The target was the anti-sigma B factor RsbW from unclassified Actinomycetota, possibly one domain of it.

Target sequence: MDDYVKIDIPAKAEFVSLGRLALSGLLRSRGGYSEDALDDLKLALTEACSNSVRHAYDHDEGQVHLEFTVHSDRVTLLIRDEGGGFHEEDDDCPECRGFDGLHLAEGGMGMSIIRAVVDGFDLQKPNGGGTVLILTKHRDL

Starting nanobody, numbered sequentially like the target: QVQLQESGGGLVQAGGSLRLSCAVSGITIIARIRYWYRQAPGKQRELVAIITYGGRTFYADSAKGRFTISRDNTKNTVYLQMDNLKPEDTAVYYCNAIVDDLEYWGQGTQVTVSS

Computed backbone of the complex, before any changes:
């Protein structure tokens, strides 16, 4: 029997911790994942969400949609952002303050980190904008 | 309270080296994922390096080949060895850790590379 959690968080660095807490709690309650596997999933989630935080919407805050599905032999993370308008505070904003380090994580390491720590990787770019990232990690216990 | 403290910053000539340290206090468990970030004047904070509990490392392109992240789990401390420093490396360097899914930051240490 698959377990499923859906959570929408604001596209802000401080709310990525909520996503990690939900993922960690779900997987620890089911068992089957070592601490190293949990670390990999948390790292992947953090990097995936930082793409959405980096492309934050204008003054209307966007959301990141998370879906965690725990199968008998693996977990699937779906991370979707909606995309939006331009944001002048992209990489070149000298006056951007208040962003945590997750905003800056996109600068050098993003998708290569994610690909290195998960077993399955699928990136989709729907016609209306945004991204859908689907990640899979097999249980290791 | 969980606290992170960076040390080892300072002024160094181009081509020189520095070793930064970041100790975690206020907990007895090992912080499993450790990060170094930096922020140059007028720029956004950028990720420099990551090390996992198991010792896998990831580096930003600007750091590859010159910087080495390492950890000593007996001291709950992470290090950043910075070699062949360039003026472009001038920044405040911050350590960061995730402990029980919560993110913690140090106060930062200034690194200044003069030509």
């Amino acid at each position: 029997m698959d377990d499923y959690v859906k959570i929408d968080i604001p596209a802000k660095a401080e709310f990525v911790s909520l996503g990690r807490l939900a993922l960690s709690g779900l997987l620890r309650s089911r068992g089957g994942y070592s601490e190293d596997a949990l670390d990999d999933l948390k790292l992947a989630l953090t990097e995936a969400c930082s793409n959405s935080v980096r492309h934050a919407y204008d003054h209307d805050e966007g959301q990141v949609h998370l879906e965690f599905t725990v199968h008998s032999d693996r977990v699937t993370l779906l991370i979707r952002d909606e995309g939006g308008g331009f944001h002048e505070e992209d990489d070149d904003c000298p006056e951007c303050r208040g962003f945590d380090g997750l905003h800056l994580a996109e600068g050098g390491m993003g998708m290569s980190i994610i690909r290195a720590v998960v077993d399955g990787f699928d990136l989709q770019k729907p016609n209306g904008g945004g991204t859908v990232l689907i990640l899979t990690k097999h249980r290791d216990l | 309270q969980v606290q992170l403290q960076e040390s080892g910053g300072g002024l160094v000539q181009a081509g020189g080296s520095l070793r930064l340290s970041c100790a975690v206090s206020g907990i007895t468990i090992i912080a499993r994922i450790r990060y170094w970030y930096r922020q140059a004047p007028g720029k956004q904070r950028e990720l420099v390096a990551i090390i996992t509990y198991g010792g896998r490392t990831f580096y930003a392109d600007s750091a590859k080949g010159r910087f080495t992240i390492s950890r000593d789990n007996t001291k709950n401390t992470v290090y950043l060895q910075m070699d062949n420093l360039k003026p472009e490396d001038t920044a405040v360097y911050y350590c960061n850790a995730i402990v029980d899914d919560l993110e913690y930051w140090g106060q930062g240490t200034q690194v200044t590379v003069s030509s």

All structures and binding effects here were predicted by computation, and none was measured.

## Mutant 1: G54→Q, F58→V

With G54→Q and F58→V in CDR2 of the starting nanobody, predicted binding was weaker. F58 had rested against the target's I113 and A116, whereas valine met M109 and I113. Q54 only grazed the target. The pose shifted, and binder D101 stopped packing against target R20 and K42. Losing the large ring may have unsettled the fit.

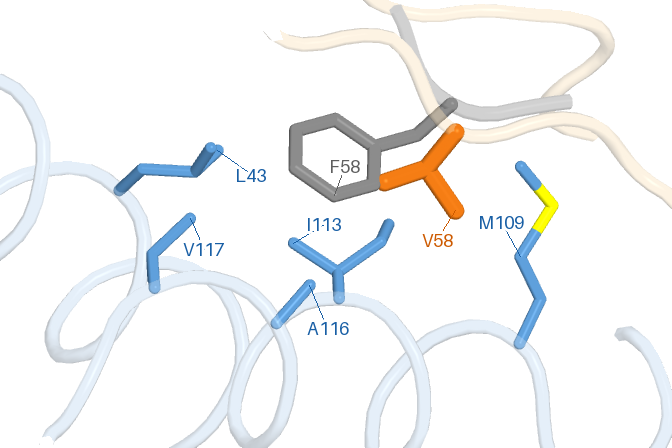
F58→V beside target M109, I113 and A116, with the old side chain gray, the new one orange and target residues blue. In every panel, a dashed line is a polar contact in that particular model; the text goes by what most predictions agree on, which may be fewer bonds.

## Mutant 2: F58→S, D100→Y

F58→S and D100→Y in CDR3 were predicted to impair binding severely. Small, polar serine hardly reached target I113, and the pose moved. D100 had brushed target L21, but tyrosine found no lasting partner. The loss of hydrophobic contact at 58 was the likelier cause.

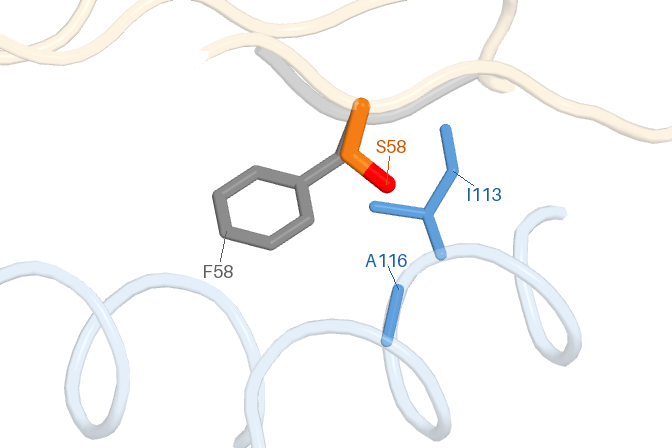
F58→S near target I113 and A116, with the old binder laid onto the new pose.

## Mutant 3: R32→I, I33→K

Computed binding went down sharply with the CDR1 replacements R32→I and I33→K. In the parent, R32 lay along target E35 and formed salt bridges with D36 and D39, while I33 leaned on D39. The mutant could not be placed reliably, so its contacts were unknown. Removing arginine from this acidic helix was a plausible cost.

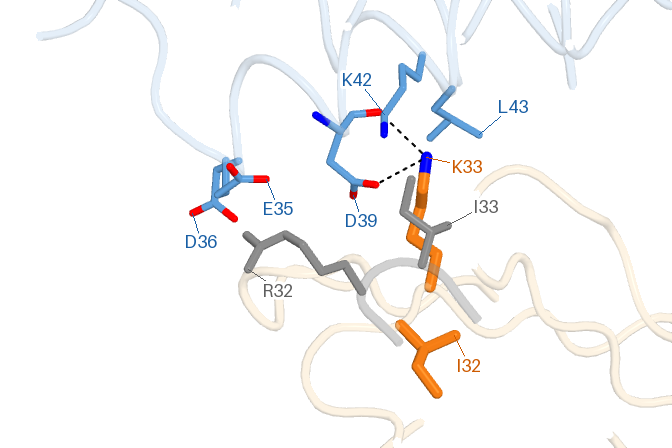
R32→I and I33→K with target E35, D36, D39 and K42.

## Mutant 4: I33→Q, D101→N

The modelled interaction got weaker with I33→Q and D101→N. Glutamine stayed against target D39 and added a hydrogen bond to its backbone. Neutral N101, however, traded aspartate's salt bridge with target K42 for a hydrogen bond and lost the hydrogen bond to S24, which may have outweighed that gain.

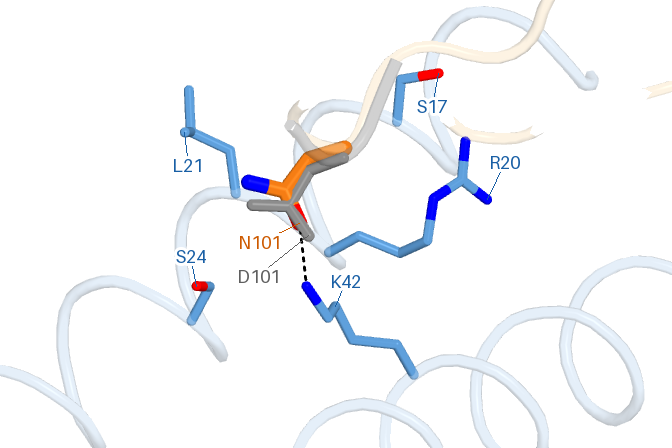
D101→N among target R20, L21, S24 and K42.

## Mutant 5: G54→S, E103→D

G54→S and E103→D were predicted to improve binding. In CDR3, E103 had only skimmed target S17 and R20, but the shorter aspartate formed a salt bridge with R20, probably because its charge was better placed. Serine, like glycine, made only faint contact with target D36. This mutant became the parent.

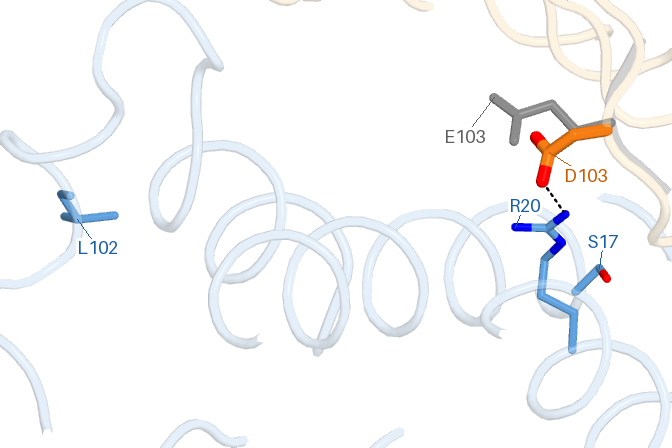
E103→D beside target S17 and R20.

## Mutant 6: T52→L, V99→I

Predicted binding was stronger with T52→L and V99→I. Threonine in CDR2 had scarcely reached target L43, whereas the longer, nonpolar leucine settled against it. Neither residue at 99 held a contact with the target, so added hydrophobic packing at 52 was the likelier explanation. Both replacements were carried forward.

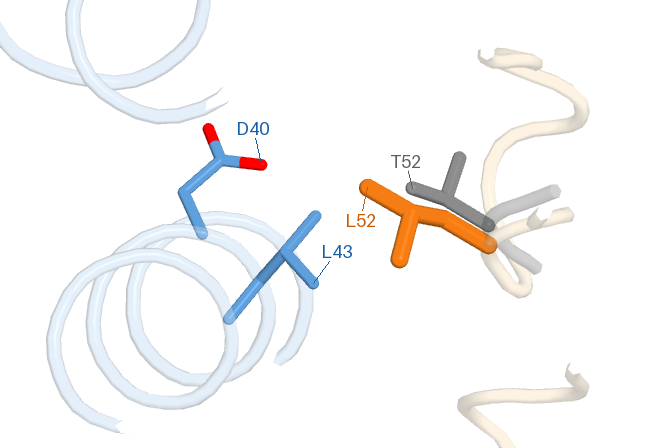
T52→L beside target D40 and L43.

## Mutant 7: R32→K, L102→W

The pair R32→K and L102→W greatly reduced predicted binding. Lysine kept the positive charge but lost the salt bridges to target D36 and D39, suggesting that arginine's reach and broad guanidinium group mattered. W102 lay against target S17, but the pose shifted and binder F58 left target L43 and V117, which it had covered in the parent.

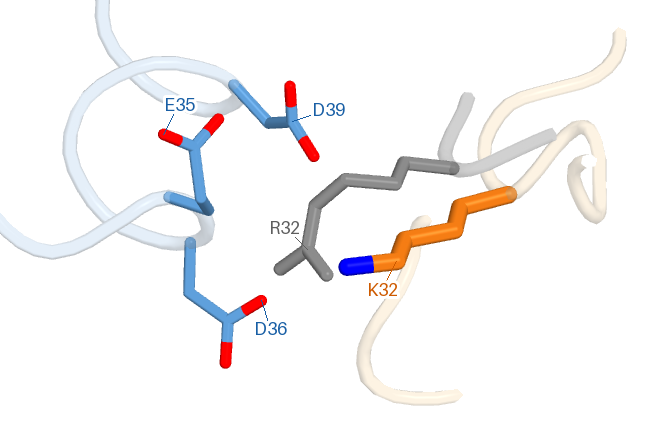
R32→K with target E35, D36 and D39.

## Mutant 8: R32→L, Y59→G

With R32→L and Y59→G, computed binding fell steeply. Leucine could not pair with the target's acidic residues and held no contact there. Position 59 stayed marginal to target M109, though binder R56 lost a hydrogen bond to the backbone of target A116. Glycine may also have loosened CDR2.

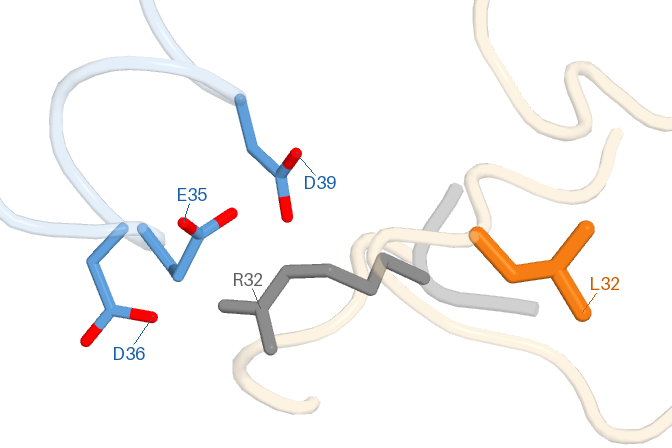
R32→L with target E35, D36 and D39.

## Mutant 9: R32→K, Y35→A

R32→K together with Y35→A made the modelled interaction much weaker. Lysine again failed to reproduce arginine's salt bridges. In CDR1, alanine was too short to take over tyrosine's contact with target L43, and binder I50 parted from target M109. Both electrostatic and hydrophobic losses probably contributed.

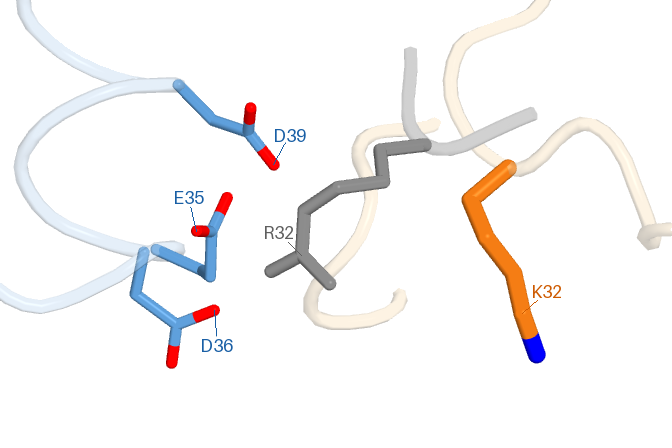
R32→K near target E35, D36 and D39.

## Mutant 10: Y53→P, I98→L

Predicted binding was reduced by Y53→P and I98→L. Proline pressed against target D39, which tyrosine had only grazed, and leucine rested on target R20 as isoleucine had. Elsewhere, binder D101 gained packing with target K42, while binder I50 lost M109. These contacts did not clearly explain the decline.

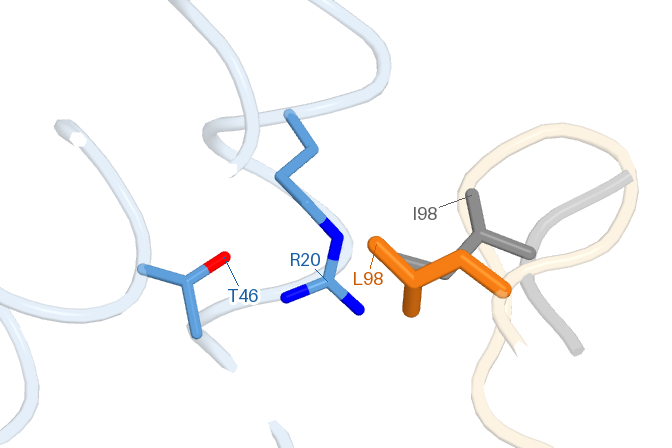
I98→L beside target R20 and T46.

## Mutant 11: R32→Y, I33→H, I98→E, D101→E

Combining R32→Y, I33→H, I98→E and D101→E was predicted to impair binding greatly. E98 gained a salt bridge with target R20, E101 preserved aspartate's interactions, and H33 stayed against target D39. Y32, however, disengaged from the acidic helix, and binder I50 lost target L43. The new charge pair apparently could not compensate.

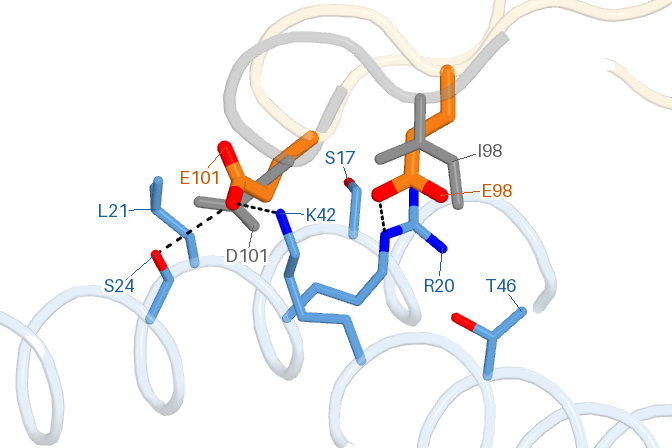
I98→E and D101→E with target R20, L21, S24 and K42.

## Mutant 12: T28→N, R34→V, Y35→F, Y53→G

Computed binding went up with T28→N, R34→V, Y35→F and Y53→G. Phenylalanine kept tyrosine's contact with target L43, position 53 remained at the fringe of D36 and D39, and positions 28 and 34 had no persistent target contact before or after. The contacts left the gain unexplained, and no single replacement could be credited. This mutant became the parent.

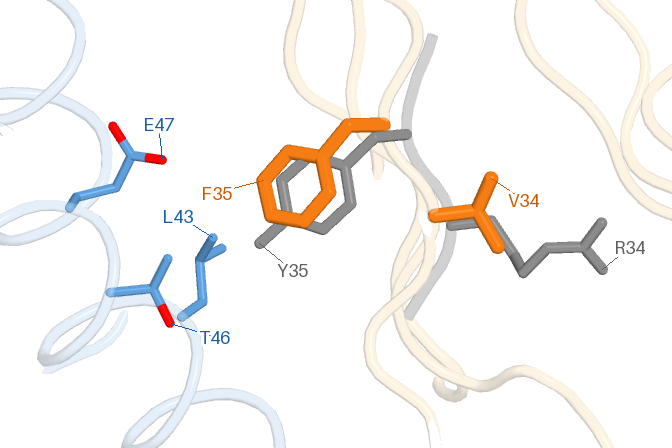
Y35→F and R34→V with target L43, T46 and E47.

## Mutant 13: I50→M, F58→N

The CDR2 replacements I50→M and F58→N gave weaker predicted binding. Methionine retained target L43 but lost I113. F58 had spanned target L43, I113, A116 and V117, whereas polar asparagine merely brushed M109 and I113. Poorer coverage of this hydrophobic patch was the probable reason.

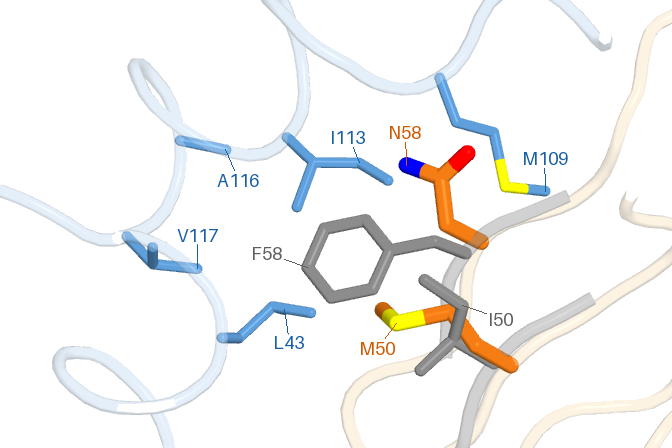
I50→M and F58→N with target L43, M109, I113, A116 and V117.

## Mutant 14: I33→F, Y59→Q

With I33→F and Y59→Q, the modelled interaction got far weaker. F33 lay against target D39 and K42, as isoleucine had, and Q59 remained peripheral to target M109. The visible losses were indirect: binder I50 and R56 no longer packed against target L43 and A116, respectively. Either replacement might have disturbed their seating.

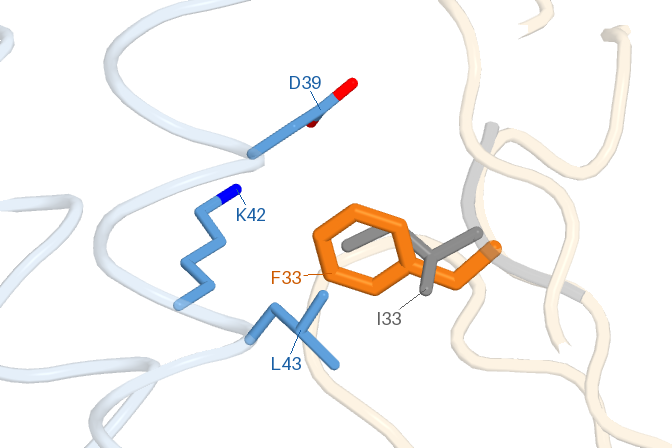
I33→F beside target D39, K42 and L43.

## Mutant 15: I33→E, D101→W

I33→E and D101→W sharply lowered predicted binding. The mutant had no trustworthy placement, so only the parent's contacts offered clues. Glutamate would bring negative charge next to target D39, and bulky tryptophan could not reproduce aspartate's salt bridge with target K42.

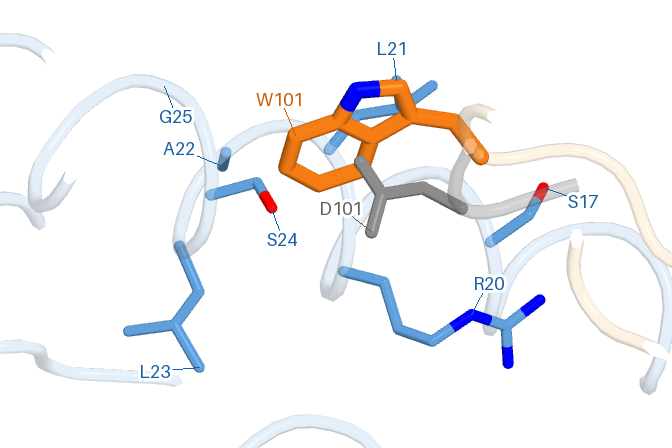
D101→W near target R20, L21 and S24, with the mutant laid onto the parent's pose.

## Mutant 16: R32→W, F58→H, D100→G, D103→L

Predicted binding was much weaker with R32→W, F58→H, D100→G and D103→L. W32 lost the salt bridges to target D36 and D39, L103 lost that to R20, and H58 only skimmed the hydrophobic patch. In the shifted pose, the G100 backbone hydrogen-bonded to target K42 and binder R56 paired with target D40, evidently too little to offset the losses.

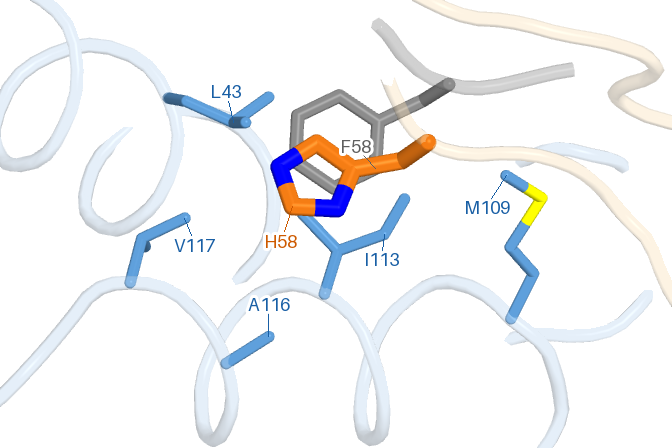
F58→H with target L43, M109, I113, A116 and V117.

## The final design

Mutant 12 was the best overall, with a confidently modelled interface and far stronger predicted binding than the starting nanobody. It carried T28→N, R34→V, Y35→F, T52→L, Y53→G, G54→S, V99→I and E103→D.

Final sequence: QVQLQESGGGLVQAGGSLRLSCAVSGINIIARIVFWYRQAPGKQRELVAIILGSGRTFYADSAKGRFTISRDNTKNTVYLQMDNLKPEDTAVYYCNAIIDDLDYWGQGTQVTVSS

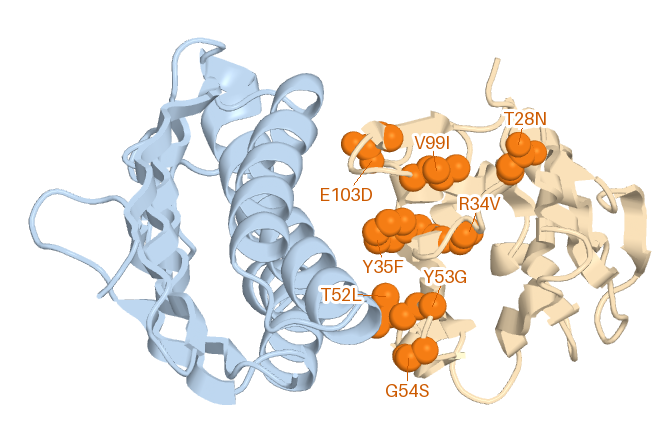
The final complex, with the target pale blue, the binder pale orange and side chains that differ from the start as orange spheres.

The predictions favored a binder that matched the charged and hydrophobic faces of the target's helices. Target E35, D36 and D39 called for arginine at binder position 32, with isoleucine beside it at 33. Every mutant lacking R32, even with lysine, had much weaker predicted binding, although R32 was never replaced alone.

The hydrophobic patch of target L43, M109, I113, A116 and V117 suited substantial nonpolar side chains: binder F35, I50, L52 and F58, edged by framework L47 and A60 and by R56, which bonded to the A116 backbone. Target R20 and K42 favored acidic partners in CDR3, with D101 bridging to K42 and hydrogen-bonding to S24, D103 pairing with R20, and I98 resting against R20.

The predictions argued against replacing R32, neutralizing D101 or D103, and putting smaller or polar residues at 58. Mutants altering I33 or Y59 also fared poorly. Because replacements always came in groups, these preferences remained inferences from recurring outcomes and contacts.